Interviewer: A leucine on a loop marks this site on a lipid/polyisoprenoid-binding YceI-like domain-containing protein from Bacteroidota.

The target is: MKRIILGALLLCATQSLYAQKYLTRTGKISFYSATPLENIEAFNNEAAAVMDSKSGEVIFQAPIKSFKFEKALMQEHFNENYMESDKYPKAEYKGTVTDISSVNFAKDGSYNVHTTGKLTLHGVTNTVTVPGTIVIKGNTATINCKFKVVPQDYKIEIPKLVEGKIAKQIEVTVNSSLDKK

The starting 72-residue minibinder is: SLNLTPEEAVEHEIMDELAFRVHMYVKKNPKTISPEMKEVLRPIIRGLIEFYRKYGEDHLANVLEEVLALVQ

Structure prediction before any mutation:
């Protein structure tokens, strides 16, 4: 009796330490640039994301070439002239949901959260601190946040010839559904 | 702001892409452009400057003046 109970407690403990990941390979990221001369949107549905529900660690990686634009020439300019996507093939975020303990992953609902981490774009890494939400529905956690990126902060040069058509602050939207492992 | 006919809009798209490509080419490294290519580029850039000034796009023409200076 006591030895069987001890064995069951050890198995429960190891299982608890093991199953804490939410992930996707089809995460959604978009950005929006609005000026009086032109509005530009791009959509990426190929972001890979992993979230540890216990520690709050979050990793996002998105292939730069997976951003799709309405205008093919703008997509070419984005990859070849702005992002240099052959040299810098991915956007990467590594950070933490600092208040992950406020999220009840066993209870459906919407939870306000705060994140801080390192965003790497164009070979340049900056700290970003971003509020967002985590929506729990069954075994799915949907991460939502919206934040601004300034191309200059990542040494992304916007040529003077097109400065009037590209916003100085780019609005990034994350809406990515991660499934429990 | 420009009020362009459909034909003028196509013309502007062509000139905008040409100007962008020339700008990126020259910025890459102006000291590696051959004298022969500079002779081709100068009249192209001057034509683009005249085009943008015709439409009152002086800020674009001024950027192309800077590009022209790099291929003198």
């Amino acid at each position: 009796m006591k030895r069987i109970i001890l064995g069951a407690l050890l198995l429960c403990a190891t299982q608890s330490l093991y199953a804490q990941k939410y992930l996707t390979r089809t995460g959604k990221i978009s950005f929006y640039s609005a000026t009086p001369l032109e509005n530009i949107e791009a959509f990426n549905n190929e972001a890979a994301a992993v979230m540890d529900s216990k520690s709050g660690e979050v990793i996002f990686q998105a292939p730069i070439k997976s951003f799709k634009f309405e205008k093919a020439l703008m997509q070419e300019h984005f990859n070849e002239n702005y992002m240099e996507s052959d040299k810098y093939p991915k956007a990467e975020y590594k950070g933490t949901v600092t208040d992950i303990s406020s999220v009840n992953f066993a209870k459906d609902g919407s939870y306000n959260v705060h994140t801080t981490g390192k965003l790497t774009l164009h070979g340049v890494t900056n700290t970003v601190t971003v509020p967002g939400t985590i929506v729990i529905k069954g075994n799915t956690a949907t991460i939502n946040c919206k934040f601004k990126v300034v191309p200059q902060d990542y040494k992304i040069e916007i040529p003077k010839l097109v400065e009037g058509k590209i916003a100085k602050q780019i609005e990034v939207t994350v809406n990515s559904s991660l499934d429990k492992k | 702001s420009l009020n362009l006919t459909p034909e003028e809009a196509v013309e502007h798209e062509i000139m905008d892409e040409l100007a962008f490509r020339v700008h990126m080419y020259v910025k890459k490294n102006p000291k590696t452009i051959s004298p022969e290519m500079k002779e081709v580029l100068r009249p192209i850039i001057r034509g683009l400057i005249e085009f943008y000034r015709k439409y009152g796009e002086d800020h674009l023409a001024n950027v192309l003046e800077e590009v022209l200076a790099l291929v003198q």

How do they meet?

Designer: Binder helices 1 and 3 flank that leucine, target L161, and helix 1 also lies against the target's helical stretch from L73 to Y82. All structures and outcomes here are computed predictions, untested by experiment.

Interviewer: With the starting binder as our reference, how would F20H change the interaction?

Designer: It is predicted to weaken it greatly. F20, on helix 1, nestles against target H77, N81, Y82 and V162. With histidine, no reliable binding arrangement emerges, suggesting that a smaller, polar ring suits this patch poorly.

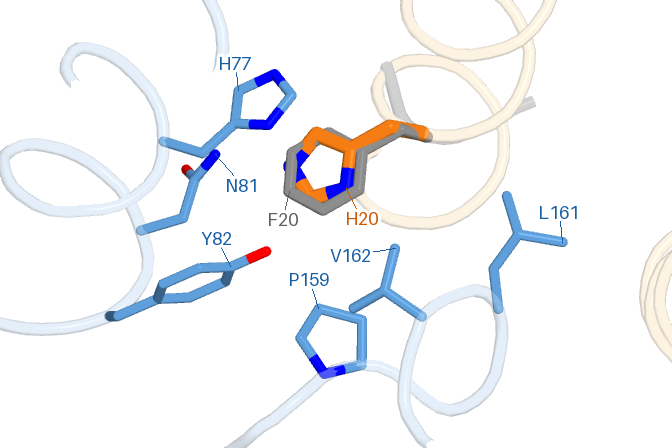
F20H, old side chain gray and new orange, with target H77, N81, Y82 and V162 among the blue residues. The close-ups each come from a single predicted structure, whose polar contacts are dashed; a bond that most other predictions lack is treated as absent in the text.

Interviewer: Is L48M expected to enhance or reduce affinity?

Designer: Neither is expected, so the reference stays. Neither side chain at this helix 2 position steadily touches the target.

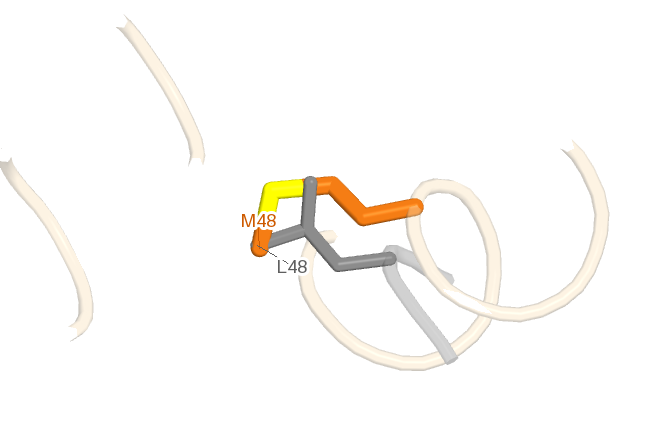
L48M, with no target residue close enough to draw.

Interviewer: Does L64W reduce affinity?

Designer: Yes, predicted affinity falls sharply. L64, on helix 3, rests against target L161. The tryptophan variant cannot be placed reliably, perhaps because its bulk crowds that contact.

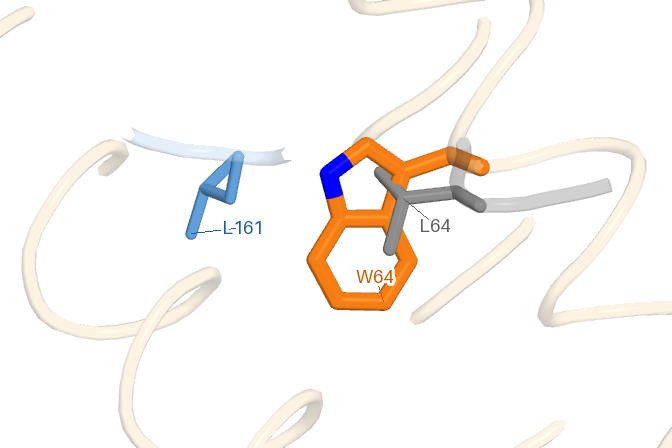
L64W beside target L161.

Interviewer: What would E17L do to the interaction?

Designer: It would greatly weaken modelled binding. E17, on helix 1, touches target L73 and hydrogen-bonds to target H77. Leucine cannot make that bond, which may explain why the binder's placement becomes uncertain.

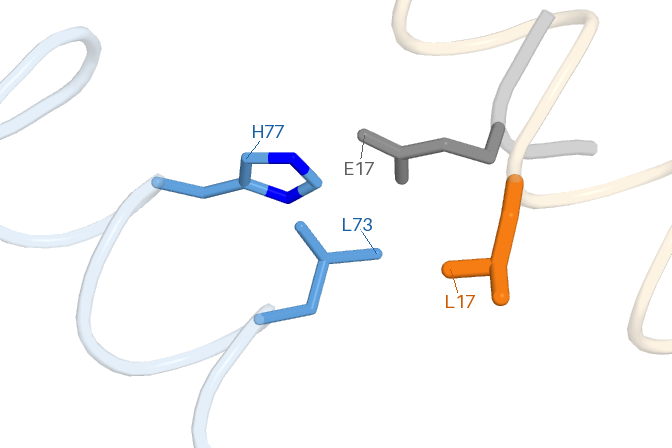
E17L with target L73 and H77.

Interviewer: Should R21S raise or lower affinity?

Designer: It is expected to lower it. R21, on helix 1, forms a salt bridge with target E76. Serine lacks the charge and reach for that, and the variant has no dependable fit.

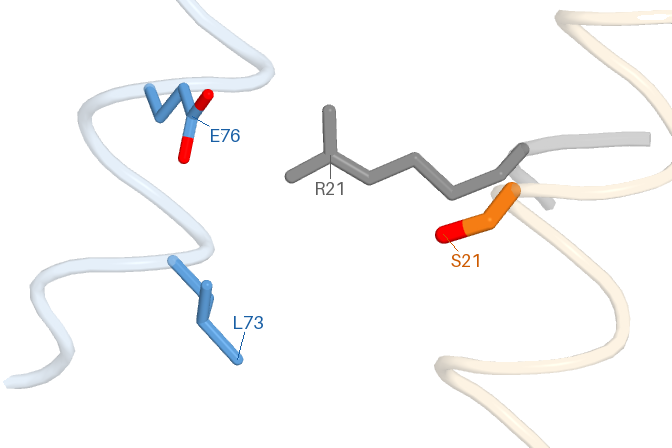
R21S with target L73 and E76.

Interviewer: Do F20D, V63N and L64W together cost affinity?

Designer: Yes, a large loss is predicted, with no reliable bound arrangement. They alter F20's patch and the helix 3 contacts of V63 with target K160 and L161, and of L64 with L161. L64W is damaging alone, but the others' shares are unknown.

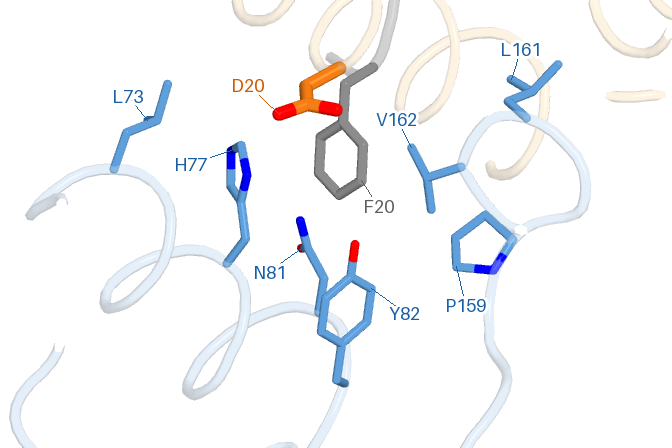
F20D with target residues including H77, N81, Y82 and V162.

Interviewer: How would G47F, L60I and V63T change binding?

Designer: They likely wouldn't change predicted binding, and aren't kept. Position 47, on helix 2, has no steady target contact either way. On helix 3, I60 still meets target L161, and T63 meets target K160 and L161, perhaps because both are close to their predecessors in size.

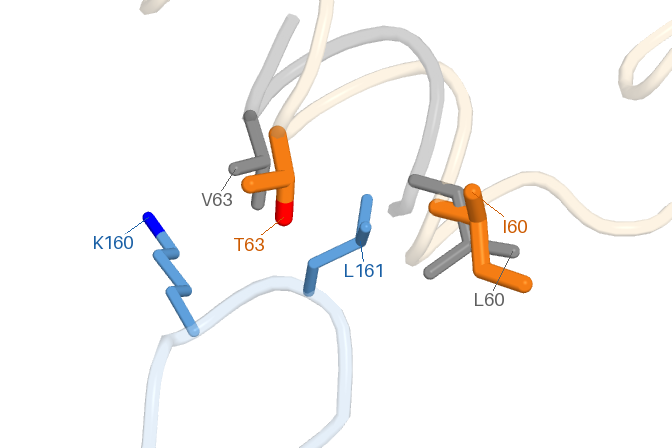
V63T and L60I with target K160 and L161.

Interviewer: Is L60Y expected to enhance or reduce affinity?

Designer: It is expected to enhance it, and this variant becomes the reference. Tyrosine keeps leucine's contact with target L161 and adds packing and a hydrogen bond to target K165. Binder H59 also gains a hydrogen bond to the backbone of target K160 and contact with target E163. This broader grip plausibly explains the gain.

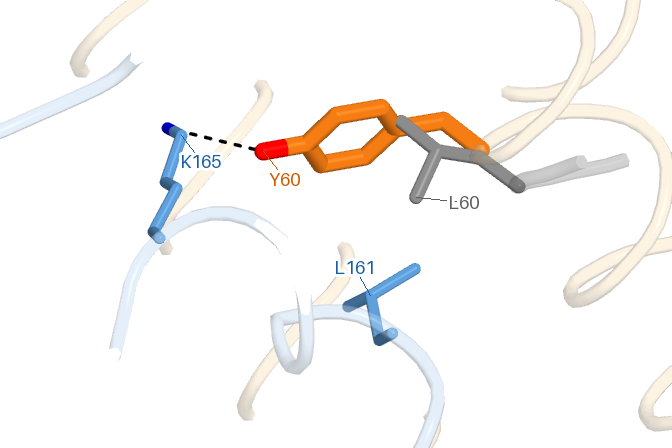
L60Y with target L161 and K165.

Interviewer: Does A19M reduce affinity?

Designer: Yes, computed affinity drops steeply. A19, on helix 1, only grazes target L161, yet methionine leaves the binder without a convincing placement. There may be little room there.

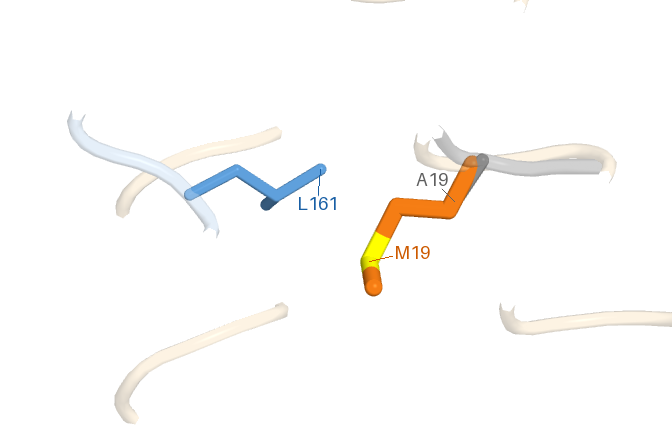
A19M beside target L161.

Interviewer: How would H23Y affect the interaction?

Designer: It is predicted to strengthen it, and joins L60Y in the reference. H23, on helix 1, touches only target L161. Tyrosine also reaches target P159 and hydrogen-bonds to the backbone of target K160, so its longer, hydroxyl-tipped side chain seems to suit this loop. Elsewhere, binder L64 regains contact with target L161, while binder K27 loses its salt bridge to target E157.

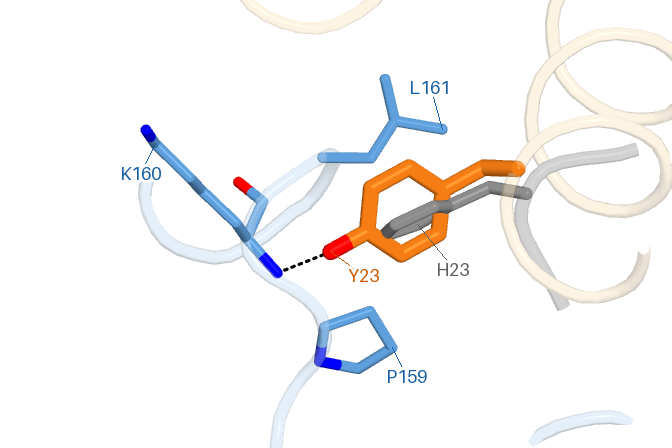
H23Y with target P159, K160 and L161.

Interviewer: Would F20K enhance or reduce affinity?

Designer: A large reduction is expected. F20's patch now includes target P159, and lysine gives no trustworthy fit. A flexible, charged chain probably cannot replace the ring's packing.

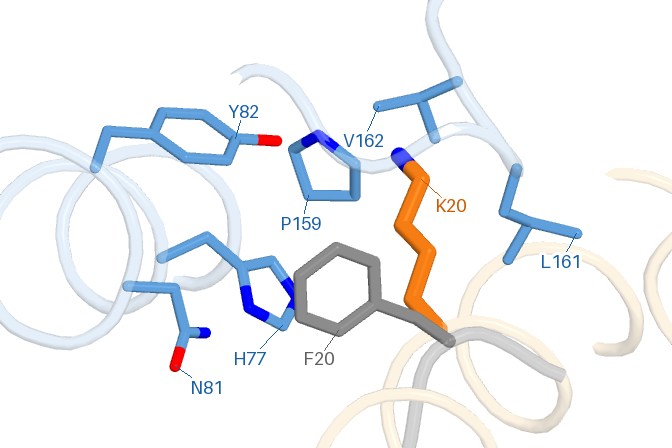
F20K with target residues including H77, Y82 and P159.

Interviewer: Does N62D lower affinity?

Designer: No, predicted affinity seems steady, and the reference stands. Although on helix 3, position 62 makes no lasting target contact with either side chain.

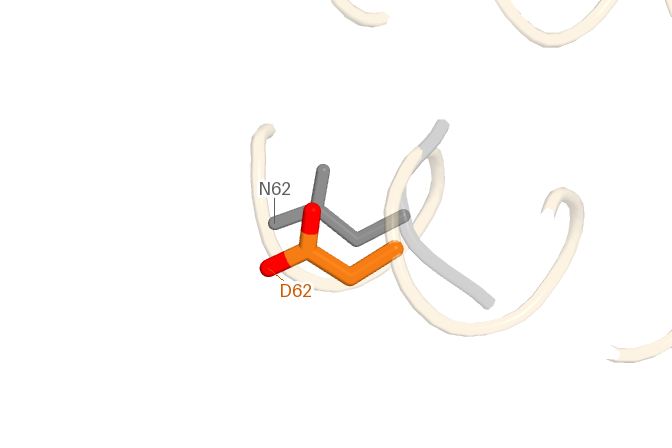
N62D, with no target residue near enough to show.

Interviewer: How would K54Y change the interaction?

Designer: Little change is predicted, so it isn't kept. Neither lysine nor tyrosine consistently reaches the target from this helix 2 position.

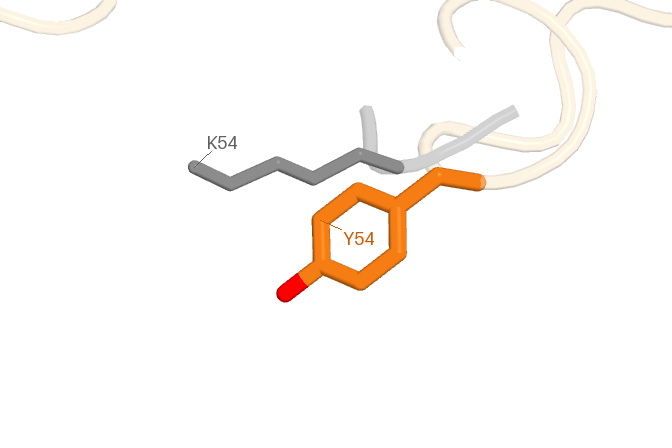
K54Y, with no target residue in drawing range.

Interviewer: Should F20I, R21E and L64F together raise or lower affinity?

Designer: They are expected to lower it greatly, and the binder's placement becomes unreliable. Isoleucine removes the ring at 20, glutamate puts a like charge where R21 pairs with target E76, and phenylalanine adds bulk by target L161. Any of these could contribute.

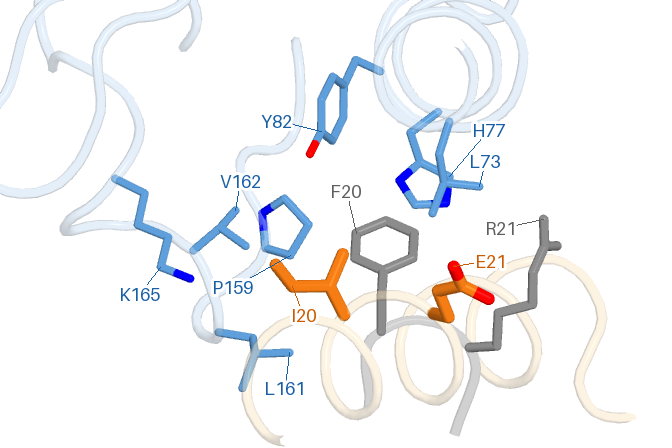
F20I and R21E with target residues including L73, H77, Y82 and V162.

Interviewer: Do K27M, E50R and Y60E reduce affinity?

Designer: No, predicted affinity increases, and all three enter the reference. Positions 27, on helix 1, and 50, on helix 2, have no steady target contact before or after. E60 still touches target L161 but loses tyrosine's packing and hydrogen bond with target K165. The contacts don't explain this gain, and no single replacement can take the credit.

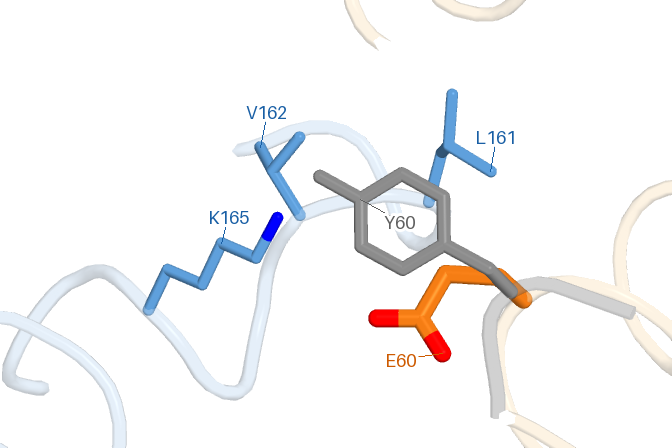
Y60E with target L161, V162 and K165.

Interviewer: What would H59F do to binding?

Designer: It would weaken modelled binding. Phenylalanine at this helix 3 position keeps the contact with target E163 but loses the hydrogen bond to target K160's backbone, suggesting that histidine's polar ring matters.

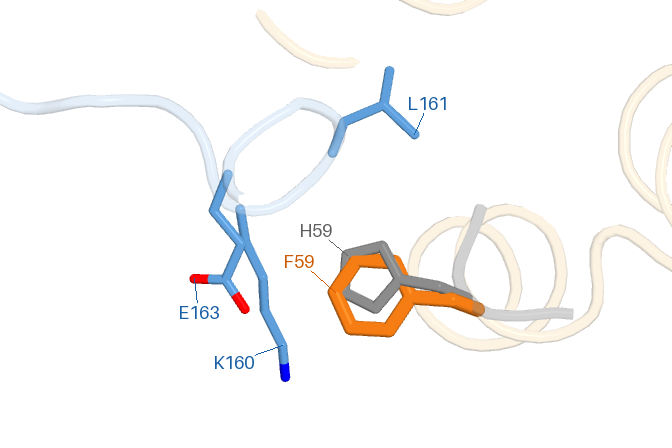
H59F with target K160, L161 and E163.

Interviewer: Is F20E expected to enhance or reduce affinity?

Designer: It is expected to reduce it greatly. Glutamate still touches target H77 and hydrogen-bonds to target Y82, but gives up the ring's packing against target N81, Y82, P159 and V162. The new bond apparently cannot compensate.

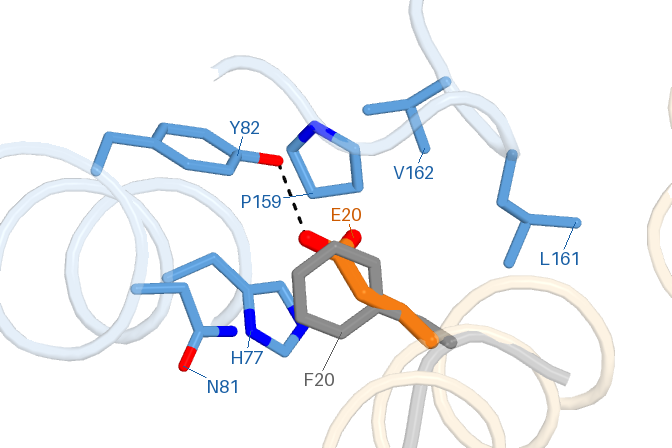
F20E with target residues including H77, N81 and Y82.

Interviewer: Do A19S, F20Y and N62D together reduce affinity?

Designer: Yes, predicted affinity falls a long way. S19 grazes target L161 as alanine does, and position 62 still has no steady contact. Y20 keeps target H77, N81 and V162 and adds a hydrogen bond to N81, but loses target Y82 and P159. Its hydroxyl may displace the ring, though this variant doesn't isolate that effect.

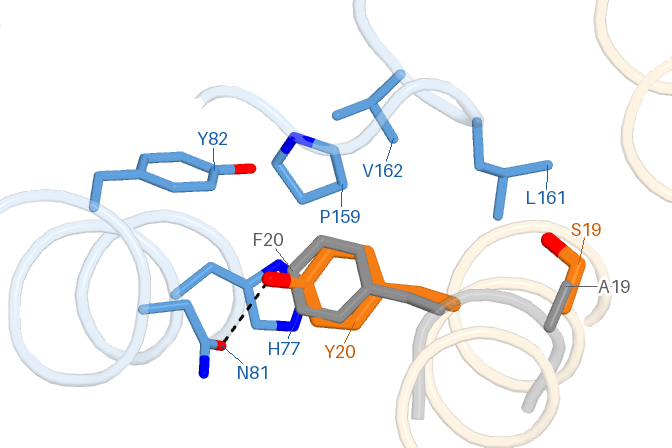
F20Y and A19S with target residues including H77, N81, L161 and V162.

Interviewer: Which design comes out best overall?

Designer: The one carrying H23Y, K27M, E50R and L60E, the last by way of tyrosine. It is predicted to bind far better than the start, with a confidently modelled interface.

Its sequence is: SLNLTPEEAVEHEIMDELAFRVYMYVMKNPKTISPEMKEVLRPIIRGLIRFYRKYGEDHEANVLEEVLALVQ

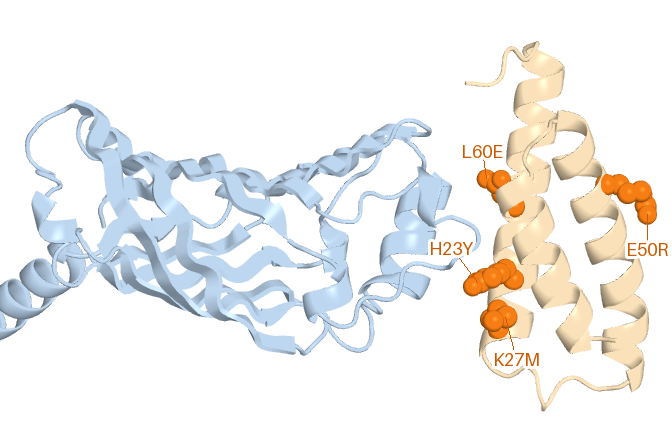
The final complex, target pale blue and binder pale orange, with side chains that differ from the start as orange spheres.

Interviewer: So what does this target want from a binder?

Designer: On helix 1, the predictions favor phenylalanine at 20, against target H77, N81, Y82, P159 and V162; every variant replacing it fares far worse. They favor glutamate at 17 for target H77, arginine at 21 for target E76, and tyrosine at 23 for the loop. On helix 3, they favor histidine at 59, which like Y23 bonds to target K160's backbone, and leucine at 64 against target L161.

Binder positions 60 and 63 also touch that leucine but accept some variety, including polar side chains. Binder D16 and E66 pair with target K165 and K160, and binder M24 lies against target N81 and P159, though no variant probes them.

The predictions argue against extra bulk at 19 or 64, polar or charged replacements at 20, and removing the polar contacts at 17, 21 or 59.